The target is an acidic leucine-rich nuclear phosphoprotein 32 family member from Bilateria.

Target sequence: DTTGRRGVLTPALSFLYSHLPFQVKELVLNNCHSLDGEIDGLDPEYENLEILRMNNVGLLSLSSIPNYSNLRKLEVSYNNISGGLEVLEEKTPNLTHLNLSGNEIKDISTLEPLKNLPHLQSLQLFNCEVATLEAYRESVFTLLPQLTYLDGFDKEDDKEPASSDTEGGSTSTC

Starting binder: EEEEEFEEELAEAFQEGMERYLISRGYDPSDFTYDFTFADDDDDDDDWVTFQAYAENGTLLADISVRFDRSAPFRRQ

A model of the two together, with the target as the first chain:
Amino acid sequence: DTTGRRGVLTPALSFLYSHLPFQVKELVLNNCHSLDGEIDGLDPEYENLEILRMNNVGLLSLSSIPNYSNLRKLEVSYNNISGGLEVLEEKTPNLTHLNLSGNEIKDISTLEPLKNLPHLQSLQLFNCEVATLEAYRESVFTLLPQLTYLDGFDKEDDKEPASSDTEGGSTSTC
Amino acid sequence: EEEEEFEEELAEAFQEGMERYLISRGYDPSDFTYDFTFADDDDDDDDWVTFQAYAENGTLLADISVRFDRSAPFRRQ
């Protein structure tokens, strides 16, 4: 038998589709290490999926993700992804939040395909080698002008706390 | 009553799917433990189901959580 083995989640997710008569909005597959290094159980019929979290699952690539055109948030932190982000333009074109923290992204050039995600607002690369580069924040914001937040902070290094609109009620702190 | 039957059917489906996977990988499913949790919303529309499978030594092999909207049917009948 060849190496046609598929991810650990495939049979369970298939039965979920058959027995869950409601729209699935969020799917969390954290710590479900694939024996084959692939996630091959994501059902393309979950087309209304809005949030997908696959943290620490041993992913090497994003190529197995179906076309989830309604997906707004993708978390794939603490995996082994080093590139291949160009698939997101086809698979998840309306993504607004992408968390790649703790992966193997090393160079700013690896992020170039994200230019093709016009709705991307928030990107997290904390604990990636790329985040240690000199002028990292400036380079990412220059590359991705649509981006509002990088690692939780905007271009002005402001988190947008309630500082601008809290004159009324929150002045009692020291 | 109907919610309890639905939850039982869903739990059986998750377990069957996992057992089929384990058999395909050369494992004996009877050597594993399965937990299924259906977390009620607090009158909200955010329901969660969680499925976990453990090896005999307690190693977590699968931890799947799904949030779905009971007010939004997936299929027309």
């Amino acid at each position: 038998d060849t190496t046609g083995r598929r991810g650990v989640l495939t049979p369970a997710l298939s039965f979920l589709y058959s027995h869950l008569p409601f729209q699935v909005k969020e799917l969390v597959l954290n710590n479900c290490h694939s024996l084959d290094g692939e996630i091959d159980g994501l059902d393309p019929e979950y087309e209304n999926l809005e949030i997908l979290r696959m943290n620490n699952v041993g992913l090497l690539s994003l190529s197995s993700i179906p076309n989830y055109s309604n997906l707004r948030k993708l978390e794939v932190s603490y995996n082994n992804i080093s590139g291949g982000l160009e698939v997101l333009e086809e698979k998840t074109p309306n993504l607004t939040h992408l968390n790649l923290s703790g992966n193997e992204i090393k160079d700013i050039s690896t992020l170039e395909p994200l230019k093709n995600l016009p709705h991307l607002q928030s990107l997290q690369l904390f604990n990636c080698e790329v985040a240690t580069l000199e002028a990292y924040r400036e380079s990412v914001f220059t590359l991705l002008p649509q981006l509002t937040y990088l690692d939780g902070f905007d271009k002005e290094d402001d988190k947008e706390p309630a500082s601008s609109d809290t004159e009324g009620g929150s002045t009692s702190t020291c | 009553e109907e919610e309890e039957e639905f939850e039982e059917e869903l739990a059986e489906a998750f377990q069957e799917g996992m057992e089929r996977y384990l058999i395909s990988r050369g494992y004996d499913p009877s050597d594993f433990t399965y937990d299924f949790t259906f977390a009620d919303d607090d009158d909200d529309d955010d329901d969660w189901v969680t499925f976990q499978a453990y090896a005999e030594n307690g190693t977590l092999l699968a931890d799947i959580s799904v949030r779905f909207d009971r007010s939004a049917p997936f299929r027309r009948q």

Every structure and binding outcome described here is predicted by computation, and none has been measured.

Round 1, I64V + F68M + R70I, underperforms the starting design in silico. On the binder's third strand, Val64 still reaches target Leu9 and Leu29, but Met68 trades the phenyl ring's packing against target Leu20 and Phe22 for Val24. Loop residue 70 also lets go of target Phe22. Poorer coverage of this hydrophobic patch may be the cost.

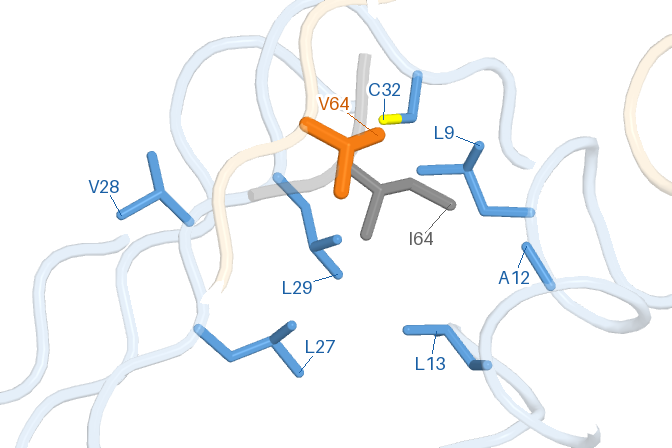
I64V near target Leu9 and Leu29, with the old side chain gray, the new one orange and target residues blue. The close-ups each come from a single predicted structure, whose polar contacts are dashed; some don't hold up in repeat predictions, and the text doesn't count them.

Round 2 tries A13I + M18L + Y27R, and predicted binding is weaker. In the binder's first helix, Ile13 meets the same target Phe15 and His19 as alanine did, and position 18 stays peripheral. Loop residue Arg27 only grazes target Leu35, where tyrosine rested, and binder Tyr21 loses that leucine too. Binder Ala72 also drops its backbone hydrogen bond to target Gln23.

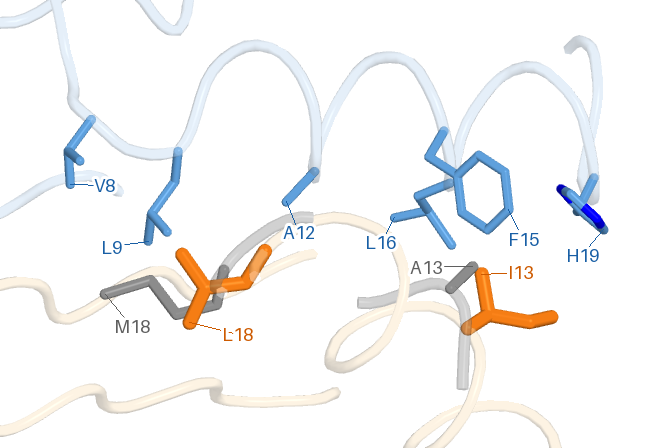
A13I and M18L beside target Val8, Ala12, Phe15 and His19.

In round 3, R20E + A62L + V66T + F74L comes out behind in the prediction, with no reliable docking to inspect. Binder Val66 had lain against target Leu16 and Val24, an awkward place for a hydroxyl, and loop residue Phe74 had covered target Tyr17, Pro21 and Phe22. Either change could matter, but neither is tested alone.

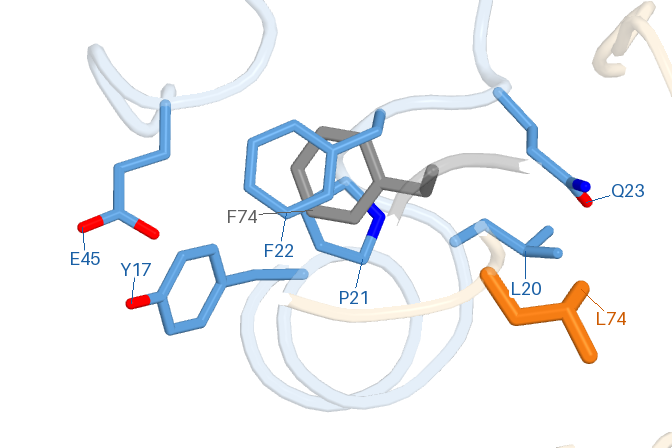
F74L with target Tyr17, Pro21, Phe22 and Gln23.

With Y21N + D63Y + F68W + D69E in round 4, the modelled interface improves, and this design becomes the incumbent. The binder shifts on the target. Tyr63 lies against target Val28 and makes a backbone hydrogen bond to Asn30, which the aspartate scarcely approached. Trp68 retains target Leu20, Glu69 adds packing on target Gln23, and the smaller Asn21 keeps only target Val8. Binder Phe6 moves onto target Phe15 and His19. Longer strand pairing is a plausible benefit, though the shift blurs individual contributions.

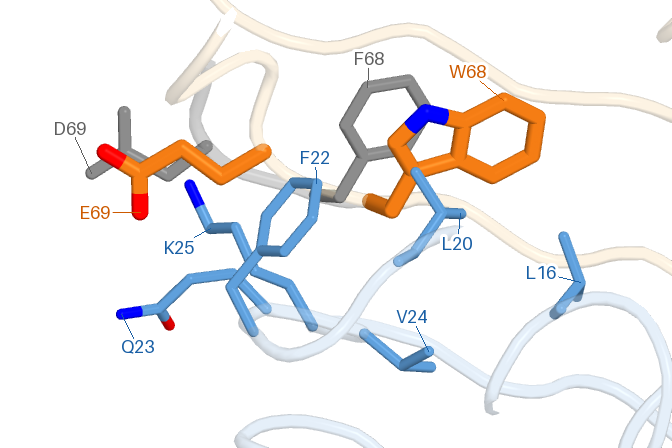
F68W and D69E among target Leu20, Phe22, Gln23 and Lys25.

Round 5, L10I + W68F, is predicted to impair binding. Binder Phe68 holds target Leu20 and adds Gln23, and Glu69 gains a salt bridge to target Lys25. In the helix, however, Ile10 keeps target Phe15 but misses Leu16. Branching close to the backbone may deny it leucine's reach.

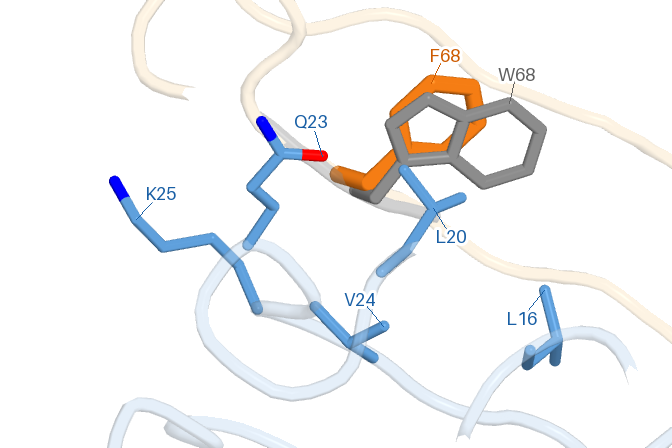
W68F beside target Leu16, Leu20 and Gln23.

F6L + R25K + D46S falls behind the incumbent in the round 6 prediction. Binder Leu6 still touches target Phe15 and His19, with less surface to offer, and binder Lys25 gains a hydrogen bond to the target Asn31 backbone. Ser46, on the second strand, gives up the aspartate's salt bridge to target Lys25, although Glu69 picks one up. Binder Ile64 loses target Leu29, so thinner packing may contribute.

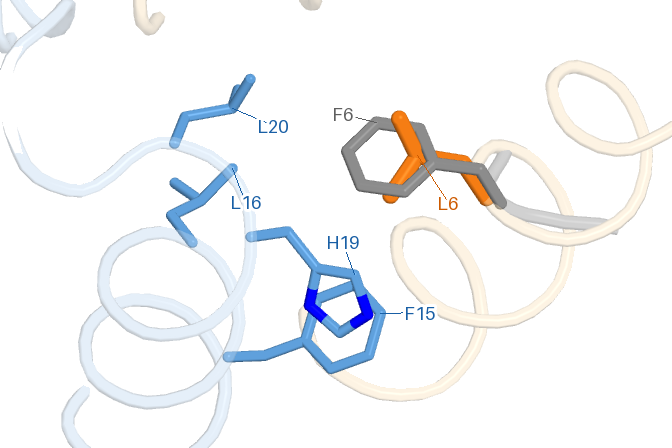
F6L facing target Phe15, His19 and Leu20.

Round 7 brings A62V + Y63W + Q77Y, which underperforms in silico. Binder Trp63 preserves the backbone bond to target Asn30 but loses tyrosine's packing on Val28, suggesting that the larger ring fits less well. Val62 remains marginal, and terminal Tyr77 gains target His19 and Leu20 without rescuing the combination.

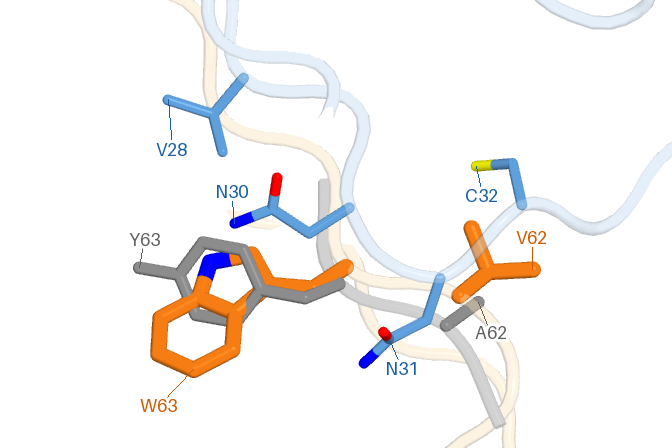
Y63W and A62V near target Val28, Asn30, Asn31 and Cys32.

For R67S + R76M in round 8, the modelled interface deteriorates. Binder Ser67 maintains backbone pairing with target Lys25 and Glu26, but is too short to pack on Glu26 and has no charge to form arginine's salt bridge. In the tail, Met76 leaves target His19. The lost side-chain contacts are the likely explanation.

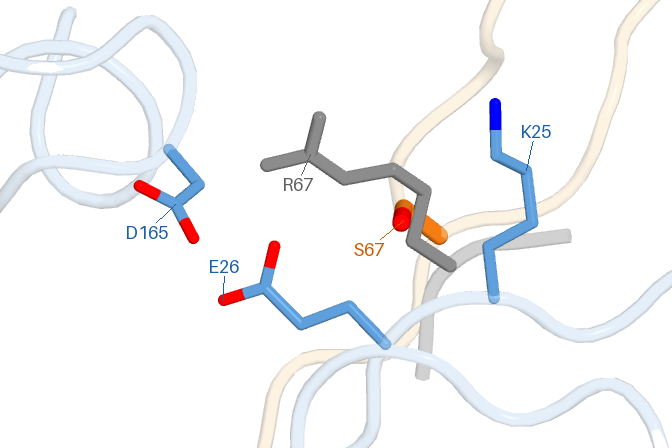
R67S opposite target Lys25 and Glu26.

In round 9, G17S + S65G + W68F is predicted to improve binding and is carried forward. Helical position 17 had hardly met the target; serine now packs on target Leu9 and hydrogen-bonds to the backbone of Val8, Leu9 and Ala12. Binder Gly65 keeps its backbone bond to target Val28, while Trp48 takes over packing there. Phe68 again touches target Leu20 and Gln23. Since W68F also appeared in round 5, it does not decide the outcome by itself, and Ser17 is the more suggestive change.

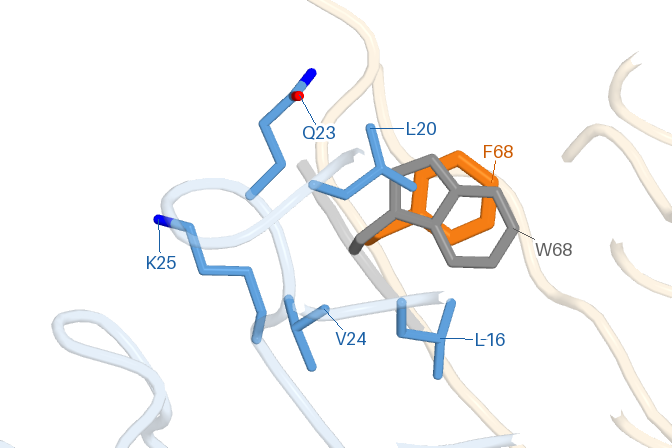
W68F with target Leu20, Gln23 and Val24.

Predicted binding is much weaker after round 10, F6L + F68Q. Binder Leu6 no longer holds target Phe15, His19 or Leu20, and polar Gln68 only brushes target Leu20 and Gln23. Both phenyl rings had converged on target Leu20, so removing them together probably strips a shared hydrophobic cluster.

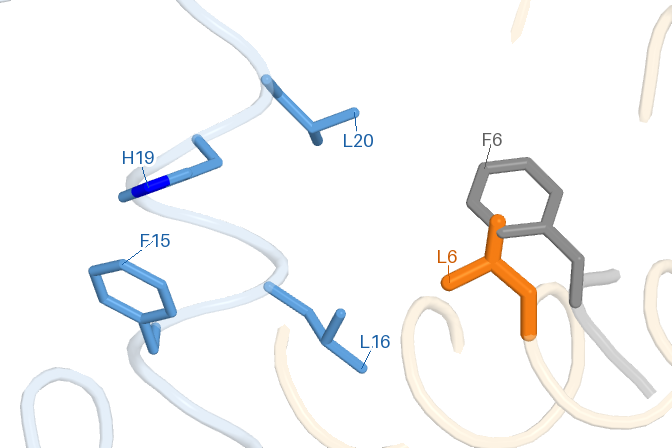
F6L near target Phe15, Leu16, His19 and Leu20.

Round 11, R20A + I23R, outperforms the incumbent in silico and replaces it. Binder Arg20 had packed on target Val8 and Pro11 and bonded to the Gly7 backbone, but sat close to target Arg6. Alanine keeps only the Val8 contact, so relief of charge repulsion may outweigh what is lost. Binder position 23 makes no lasting contact before or after.

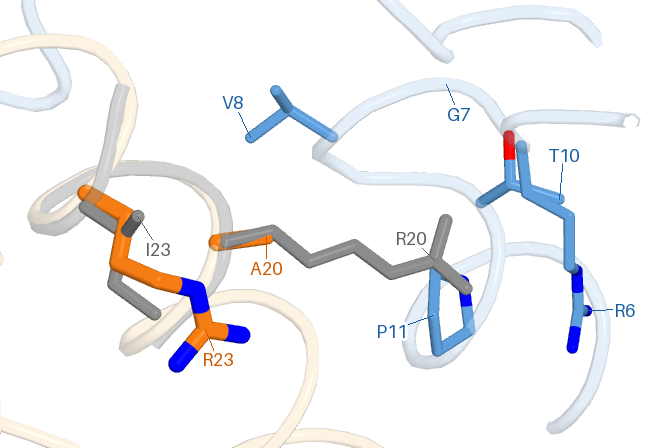
R20A and I23R with target Arg6, Gly7, Val8 and Pro11.

D44H + W48I, in round 12, comes out ahead in the prediction and is kept. Neither new residue engages the target steadily, and the second strand loses Trp48's packing on target Glu26 and Val28. The salt bridge to target Lys25 passes from binder Glu69 to Asp46, and binder Phe68 adds target Val24. These contacts do not clearly explain the gain.

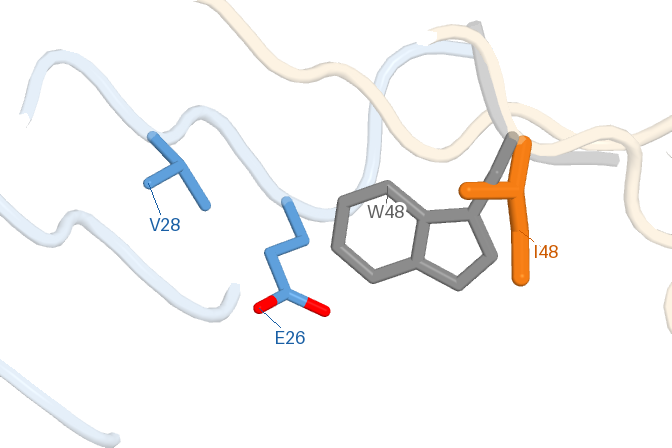
W48I across from target Glu26 and Val28.

In round 13, F6M + A20D + E69Y is predicted to impair binding severely. Binder Met6 retains target Phe15 and His19 but loses Leu20, and Asp20 puts a charge beside nonpolar target Val8 while barely reaching it. Tyr69 keeps the hydrogen bonds to target Gln23 and adds contacts with Lys25 and Glu50, which hints that the trouble lies in the helix.

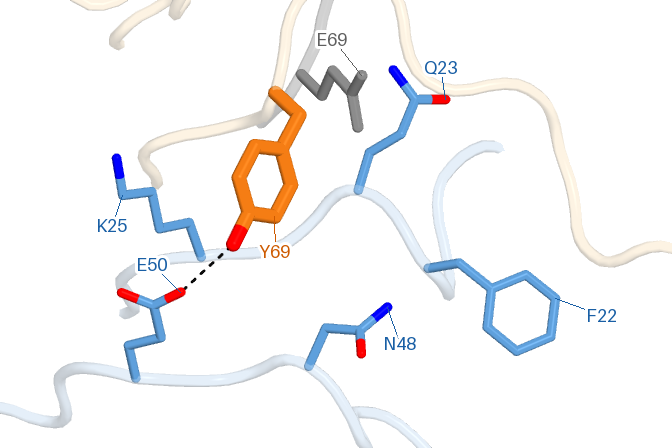
E69Y among target Gln23, Lys25 and Glu50.

Round 14, E9Q + A62R, comes out far behind in the prediction and yields no dependable complex. Binder Glu9 had rested on target Phe15, and Ala62 on target Cys32. Arginine may be too bulky for the latter spot, consistent with the leucine and valine designs, though each carried other substitutions.

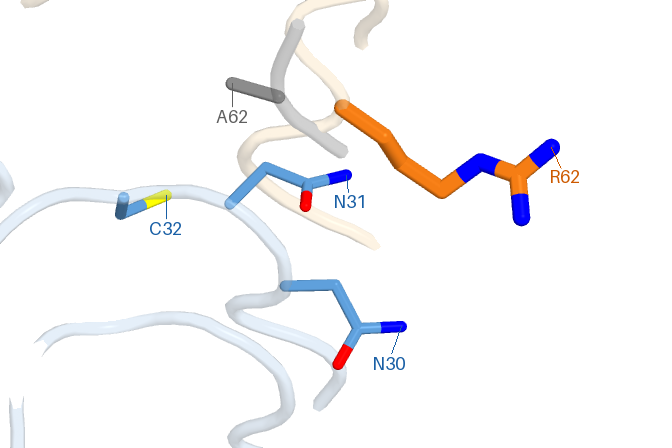
A62R beside target Asn30, Asn31 and Cys32.

With A20I + L60F + R67M in round 15, the modelled interface deteriorates sharply, leaving no trustworthy placement. Methionine cannot reproduce binder Arg67's salt bridge to target Glu26. The other substitutions enlarge binder Ala20, next to target Val8, and loop residue Leu60, whose backbone bonded to target Asn31. Their effects cannot be separated.

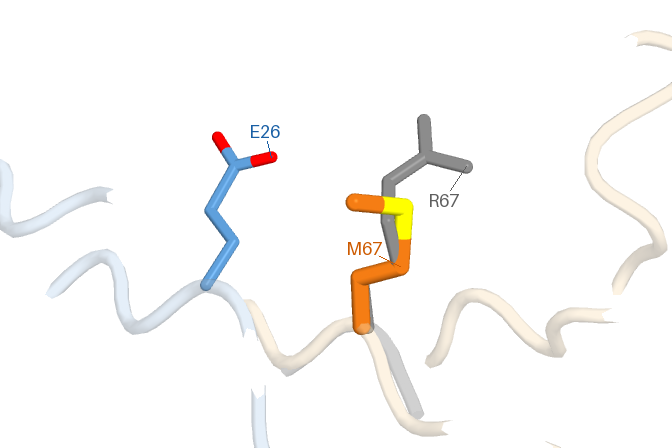
R67M opposite target Glu26.

The best design overall is the one from round 12, with far stronger predicted binding than the start. It carries G17S + R20A + Y21N + I23R + D44H + W48I + D63Y + S65G + D69E.

Final binder: EEEEEFEEELAEAFQESMEANLRSRGYDPSDFTYDFTFADDDDHDDDIVTFQAYAENGTLLAYIGVRFERSAPFRRQ

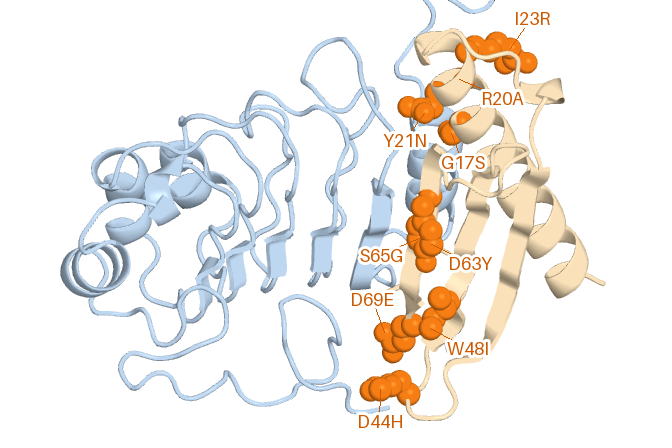
The final complex, with the target pale blue, the binder pale orange and side chains that differ from the start as orange spheres.

The predictions favor a binder whose third strand, from Tyr63 to Glu69, pairs with the target backbone between Gln23 and Asn30. Along it, they prefer Tyr63 over target Val28, hydrophobic Ile64 and Val66 against target Leu29, Leu16 and Val24, and an aromatic ring at 68 on target Leu20. The favored designs also match charges, with binder Arg67 meeting target Glu26 and binder Asp46 meeting target Lys25.

On the binder's helix, the models favor Phe6 and Leu10 covering the target's Phe15 to Leu20 surface, a small hydrogen-bonding serine at 17, and alanine at 20 beside target Val8. Binder Asn21 and Arg25 add hydrogen bonds to the target backbone from Asn31 to His33. The changes to avoid appear to be losing the rings at binder positions 6 and 68, removing the charge at 67, placing charge or bulk at 20, and enlarging Ala62. All were tested in combinations, so each preference remains an inference.